# Substitutions in a minibinder against a Coccidioides FMN reductase

A methionine on a helix of the target, the NADPH-dependent FMN reductase from Coccidioides, sat among several side chains of a 71-residue minibinder. Nearby target loops added aromatic and charged groups to the site. All structures, and all verdicts on whether binding rose, fell or held, came from computation rather than measurement.

Target sequence: MVSIPKTVALVIGSTRVPRVGSRVASLLLDNLRPKAEKSNIKLATVDIAEFKLPVFDENVIPATVPAKASFAHDHTKAWSSEMEKYDGYIVLSPEYNFGPPGGLKNAIDYLYNEIKGKPVLIVTYGAKGGIFASEMLDKIFSGMGLQVCATRPSLPFQGPDIASAMSEGILADATRQAWDQGRMTEIFKGFTELEQALKANSA

Starting binder: GLDINKLTKEQQKEAVKVFFRMHGQADEELFREIDGGNDEMLAELMEGLRRMSEKSKSRLMKALEFALANS

Co-folded model of the target and the binder:
Amino acid sequence: MVSIPKTVALVIGSTRVPRVGSRVASLLLDNLRPKAEKSNIKLATVDIAEFKLPVFDENVIPATVPAKASFAHDHTKAWSSEMEKYDGYIVLSPEYNFGPPGGLKNAIDYLYNEIKGKPVLIVTYGAKGGIFASEMLDKIFSGMGLQVCATRPSLPFQGPDIASAMSEGILADATRQAWDQGRMTEIFKGFTELEQALKANSA
Amino acid sequence: GLDINKLTKEQQKEAVKVFFRMHGQADEELFREIDGGNDEMLAELMEGLRRMSEKSKSRLMKALEFALANS
Repeated sequence: MVSIPKTVALVIGSTRVPRVGSRVASLLLDNLRPKAEKSNIKLATVDIAEFKLPVFDENVIPATVPAKASFAHDHTKAWSSEMEKYDGYIVLSPEYNFGPPGGLKNAIDYLYNEIKGKPVLIVTYGAKGGIFASEMLDKIFSGMGLQVCATRPSLPFQGPDIASAMSEGILADATRQAWDQGRMTEIFKGFTELEQALKANSA
Repeated sequence: GLDINKLTKEQQKEAVKVFFRMHGQADEELFREIDGGNDEMLAELMEGLRRMSEKSKSRLMKALEFALANS
């Protein structure tokens, strides 16, 4: 009997305009979808920017929701409900000022029990591949009780492509090709770790 | 005004630094490499700057003019 597929959200962590994050997300989905289908995993995209979250404005501690409290704001309810739907996450983040974007951290601040205990694959990108953002997200999600995949892929832009990525949100062909040639092995390794964690959780 | 295609090497280094600062991406290790004579890195970054839209290049040249005037 075929069971209901596990669901994984690819979370686009950038909110600025212009941004390259949606282009990077499309590349990841194109590469991962065949592998996900083979493992009975449905991939969806969650774009934090669409939720228009203000700086954290709830009057309850998220860890107390839903057992002892309820969120007050419609934006929180929408965001919480969306993130609760998934069995696991791929968090795709740029690096701003040596860390994850403020908008991503803010979105995380609204959640606790929706994501606690679920597996997460951290993928970062940027001029140096977002390695410091990766380290900070690892600490954040581990502290919140997520199962963080040990492989945390980093995606550095090729030097000539940095300006158009930052100023115009373009993922240039040379960078795309370099990632296909040299970075997808770690992406697949990290996704395998995510798959294994999803399977262990359902057992 | 300044022409992004006719910058001196020292002006190119400053243009790269101004660009990274404008986007909240200042990186003192990268800047030291450029100042230390990593000409290949400088050339790659400048190629990227020249390929930007005319609006983006204009914004950068104005910021560069201001930075150079205060040096």

Each step modified the incumbent, the best design so far. All substitutions were in the binder; R16 and every residue numbered above 71 belonged to the target.

## Step 1: G24->Q + S53->N

In the binder's loops, G24 grazed target N97, while S53 hydrogen-bonded to target E168 through both backbone and side chain. The pair was predicted to be helpful and was kept. Q24 made a backbone-to-backbone hydrogen bond with N97, and N53 added packing against E168 while preserving both bonds. Either could explain the gain.

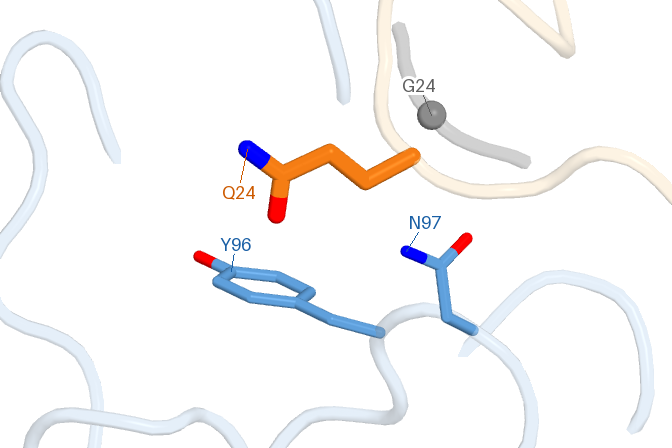
G24->Q beside Y96 and N97, with the old side chain gray, the new one orange and target residues blue. Only one of the repeated predictions is pictured each time, with dashes for its possible hydrogen bonds; the text counts only contacts that most of the models share.

## Step 2: H23->Y

H23, on the binder's first helix, rested against target M166 and S167. Predicted affinity rose, and this variant became the incumbent. Y23 retained those contacts, packed against R16 and hydrogen-bonded to it through the binder backbone. The larger ring probably helped bridge the target's helix and loop.

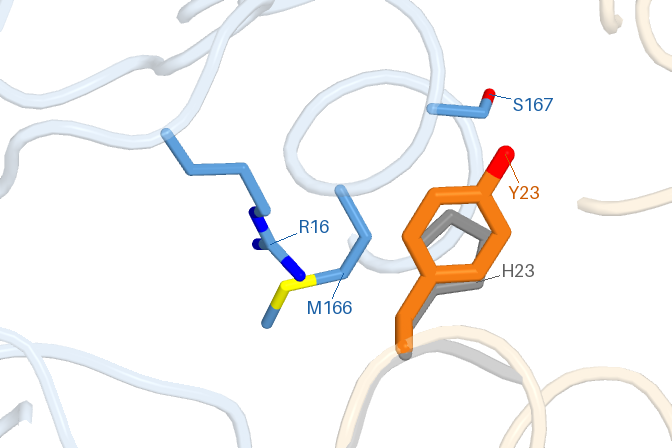
H23->Y with target R16, M166 and S167.

## Step 3: Q25->H

Binder loop residue Q25 touched M166 and hydrogen-bonded to the backbone of E95. The variant was predicted to bind worse. Histidine kept both interactions and reached Y96, but binder Y23 and Q24 lost their bonds to R16. Accommodating the ring may have shifted these neighbors.

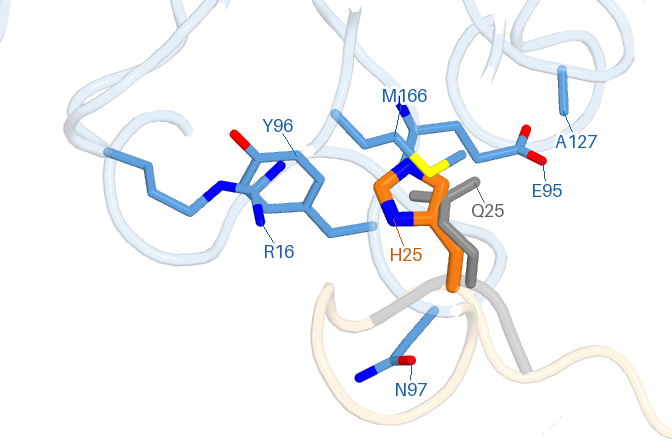
Q25->H among target R16, E95, Y96 and M166.

## Step 4: D27->L + L45->M

In a binder loop, D27 lay against F98 and formed a salt bridge with K128; L45, on the third helix, only brushed G159 and I162. Together the substitutions were predicted to be strongly deleterious, and the binder could not be placed reliably. Removing the charge that paired with K128 was a plausible cause, though neither change was tested alone.

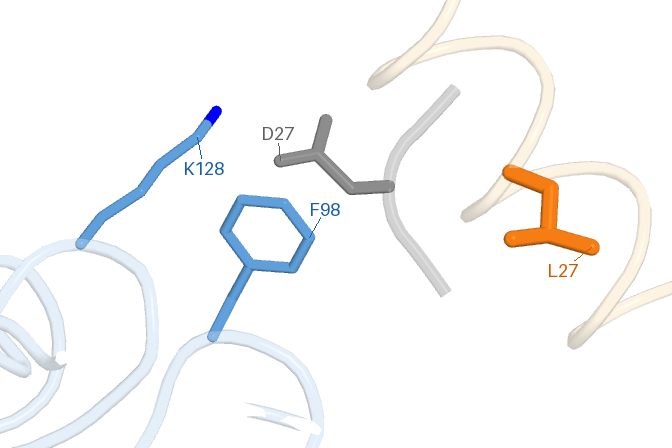
D27->L laid onto the earlier design's pose, near target F98 and K128.

## Step 5: Q24->G + N53->S

The incumbent's Q24 hydrogen-bonded to R16, leaned on Y96 and paired its backbone with N97, while N53 bonded to and packed against E168. Predicted affinity fell sharply. The bonds to N97 and E168 survived, but both positions lost packing, both bonds to R16 disappeared, and binder E44 left G159. Glycine's flexibility may also have loosened the loop.

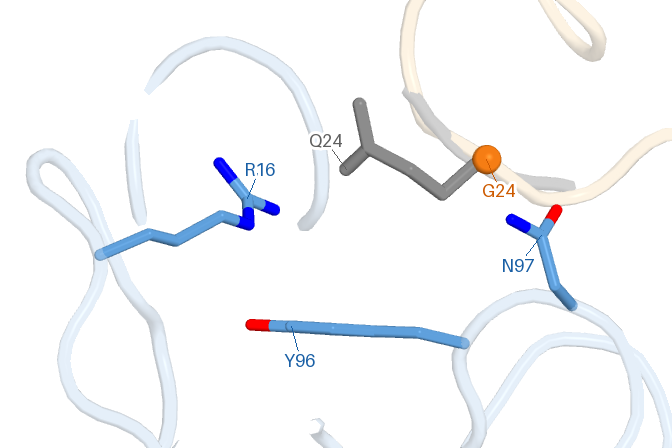
Q24->G with target R16, Y96 and N97.

## Step 6: F19->Y

F19, on the first helix, covered target A163, M166 and S167. Adding a hydroxyl was predicted to be very harmful. Y19 kept the packing and gained hydrogen bonds to S167 and the backbone of A163, so the contacts did not explain the loss. Stripping water from the hydroxyl might have cost more than those bonds repaid.

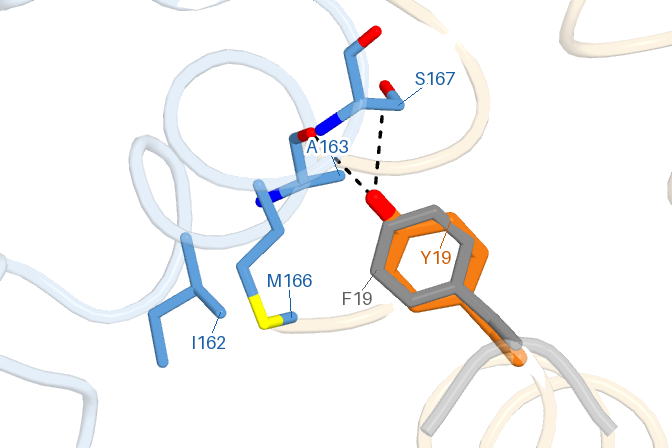
F19->Y beside target I162, A163, M166 and S167.

## Step 7: Q24->G + Q25->Y

Binder Q24 engaged R16, Y96 and N97, and Q25 linked E95 with M166. This variant was predicted to bind far worse. G24 scarcely reached N97, and Y25 touched M166 without bonding to E95. Binder F19, Y23 and E44 each lost an interaction too, suggesting a disturbance beyond the loop.

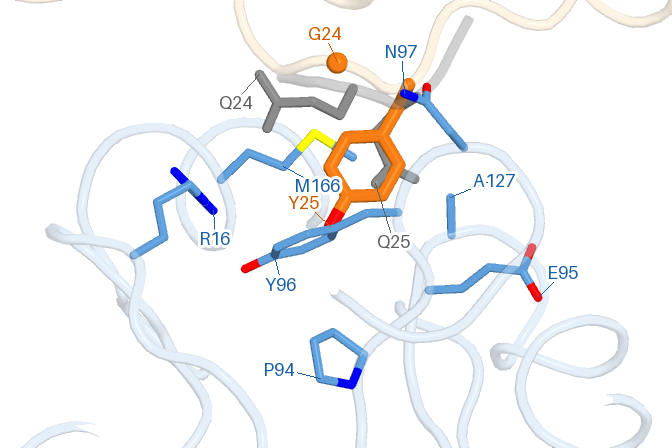
Q24->G + Q25->Y among target R16, E95, Y96, N97 and M166.

## Step 8: F20->H

On the incumbent's first helix, F20 made only glancing contact with target I162. The substitution was predicted to be neutral, and the incumbent stayed. H20 had no lasting target contact, so this position probably contributed little.

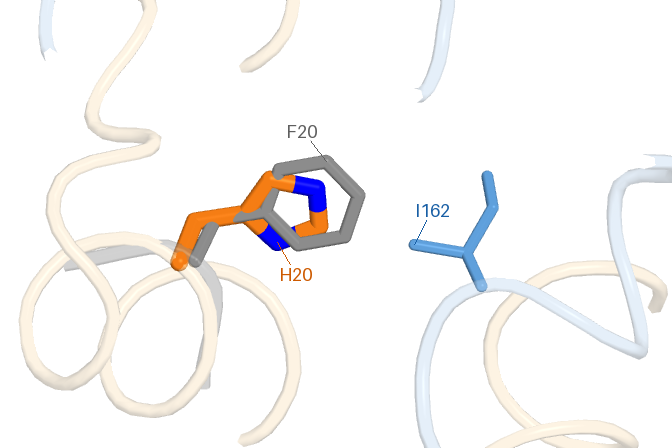
F20->H near target I162.

## Step 9: Q24->G + Q25->F

Q24 held target R16, Y96 and N97, while Q25 contacted E95 and M166. A large fall in predicted affinity followed. G24 kept only the N97 backbone bond, and F25 packed against Y96 and M166 but had no polar group for E95. Binder Y23 lost its R16 bond, and E44 its G159 contact. Aromatic packing apparently could not replace what the two glutamines supplied.

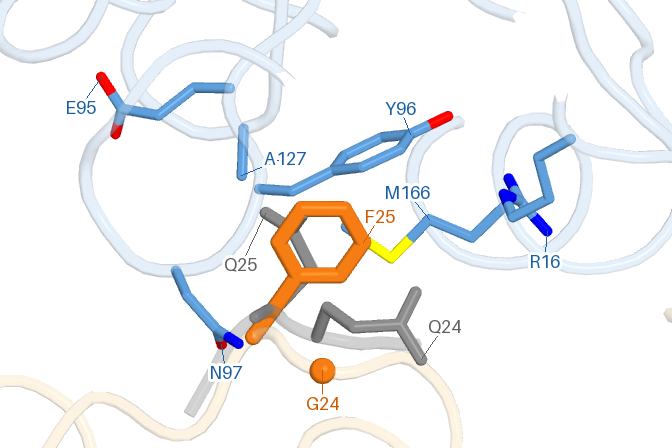
Q24->G + Q25->F among target R16, E95, Y96, N97 and M166.

## Step 10: F19->L + E44->R + N53->S

F19 sat on target A163, M166 and S167, third-helix E44 on G159 and P160, and N53 on E168. The combination was predicted to be deleterious. L19 no longer reached S167, R44 left G159, and S53 bonded to E168 without packing. Q24 also lost its R16 bond. These scattered losses seemingly outweighed new contacts from binder F20 and S56.

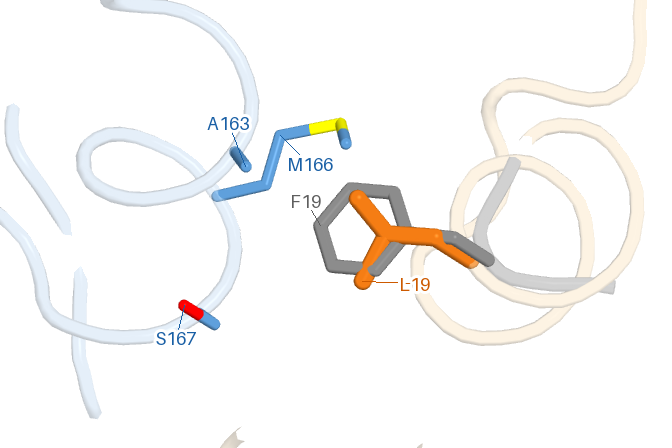
F19->L with target A163, M166 and S167.

## Step 11: Y23->Q + N53->V

Binder Y23 spanned R16, M166 and S167, and N53 was hydrogen-bonded to E168. The resulting design was predicted to bind much worse, and no dependable bound arrangement emerged. Glutamine lacks a broad ring and valine's side chain cannot hydrogen-bond, so two anchors may have weakened at once.

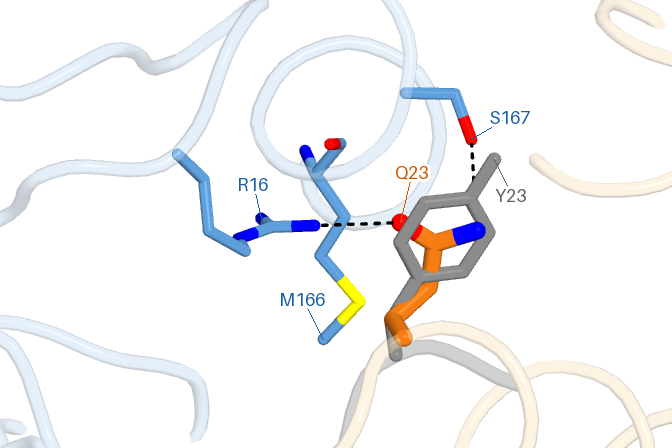
Y23->Q with target R16, M166 and S167.

## Step 12: Q24->G + N53->Y

Q24 met the target loops at R16, Y96 and N97, while N53 met the target helix at E168. Replacing both was predicted to be severely harmful. The binder's placement was too uncertain to assign contacts. The missing glutamine, the bulky tyrosine or both could have been responsible.

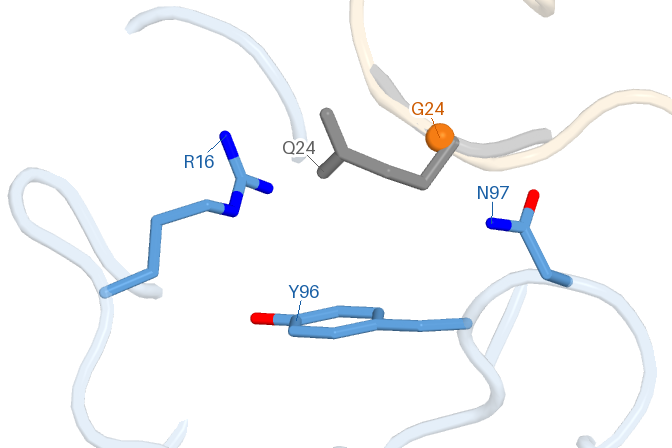
Q24->G near target R16, Y96 and N97.

## Step 13: Y23->E + Q24->G

Both binder residues contacted R16, with Y23 also touching M166 and S167, and Q24 touching Y96 and N97. Predicted affinity fell steeply. E23 formed a salt bridge with R16, but G24 retained only its N97 bond and Q25 lost its bond to E95. The new charge pair apparently did not make up for the lost side chains.

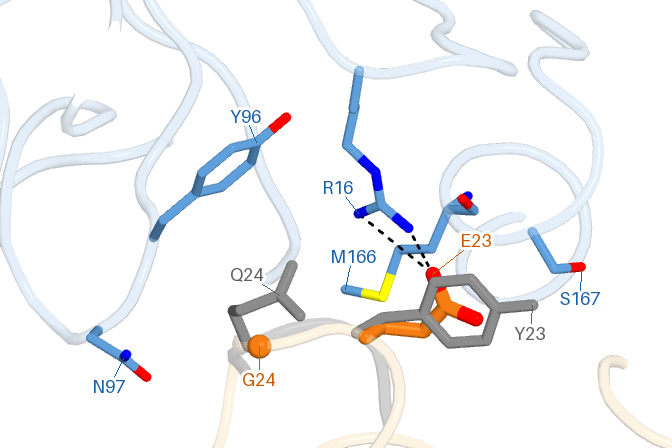
Y23->E + Q24->G among target R16, Y96, N97, M166 and S167.

## Step 14: E44->P + F66->Y

E44 lay against target G159 and P160, whereas F66, on the fourth helix, had no persistent target contact. The pair was predicted to be beneficial and entered the incumbent. P44 touched the same two residues, Y66 stayed off the interface, and Y23 and Q24 lost their R16 bonds, leaving no clear explanation in the contacts. Compact, uncharged proline may have suited this nonpolar patch, but its effect was not isolated.

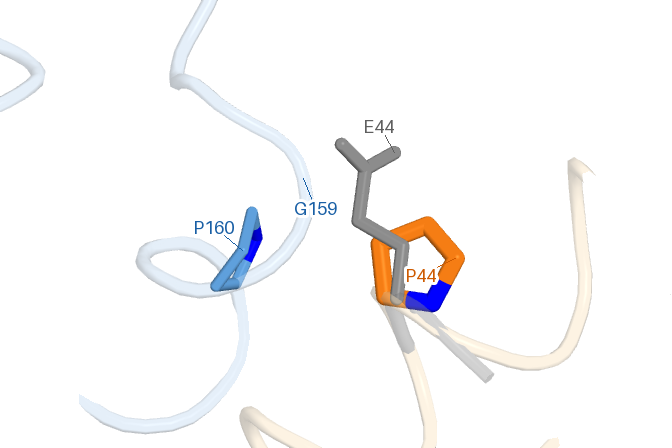
E44->P against target G159 and P160.

## Step 15: Q24->G + P44->E

Q24 now packed against Y96 and bonded to the N97 backbone, while P44 covered G159 and P160. The variant was predicted to bind far worse. G24 lost Y96 and E44 touched only P160, so thinner packing at both places was a likely contributor.

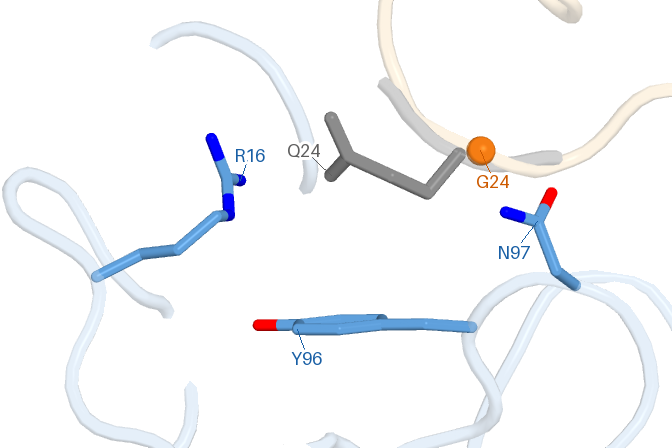
Q24->G beside target R16, Y96 and N97.

## Step 16: I4->V + Q24->W + L30->M

Binder I4, in a loop, and L30, on the second helix, made no steady contact with the target; Q24 touched Y96 and N97. Predicted affinity rose, and all three substitutions were kept. W24 preserved the N97 backbone bond and spread across R16, Y96 and N97, while binder F20 settled against I162. The broad indole ring was the likeliest contributor, although V4 and M30, still off the interface, could have acted through the fold.

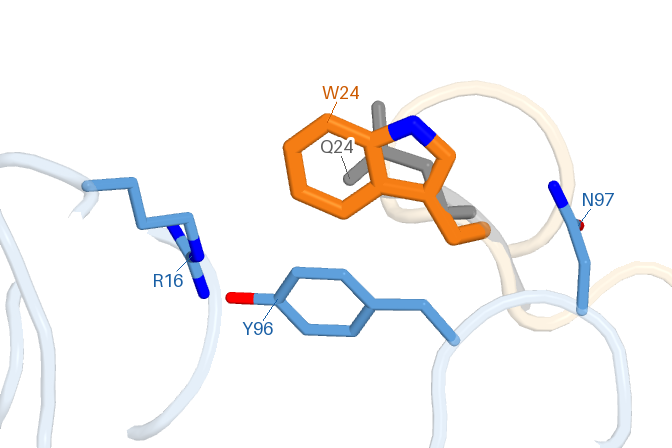
Q24->W with target R16, Y96 and N97.

## The final design

The best design came from step 16 and was predicted to bind far better than the start, with a confidently modelled interface. It carried I4->V + H23->Y + G24->W + L30->M + E44->P + S53->N + F66->Y.

Final binder: GLDVNKLTKEQQKEAVKVFFRMYWQADEEMFREIDGGNDEMLAPLMEGLRRMNEKSKSRLMKALEYALANS

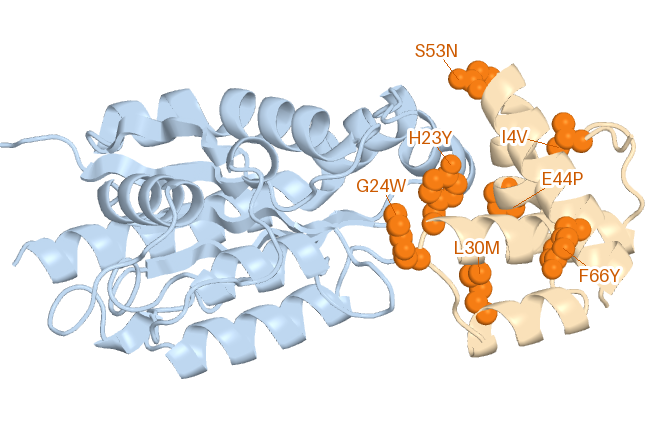
The final complex, with the target pale blue, the binder pale orange and side chains that differ from the start as orange spheres.

## What the target wanted

Against the target helix around M166, the predictions favored phenylalanine at binder position 19 and tyrosine at 23, while position 20 tolerated histidine. Toward the target loops, they favored a large side chain at 24, with tryptophan in the best design, and glutamine at 25 bonding to the E95 backbone. On evidence from combined substitutions, they also favored aspartate at 27 opposite K128, proline at 44 against G159 and P160, and asparagine at 53 beside E168.

The predictions argued against tyrosine at 19, rings at 25 and glycine at 24. Every return to that glycine was predicted to be very harmful, although it always came with another substitution.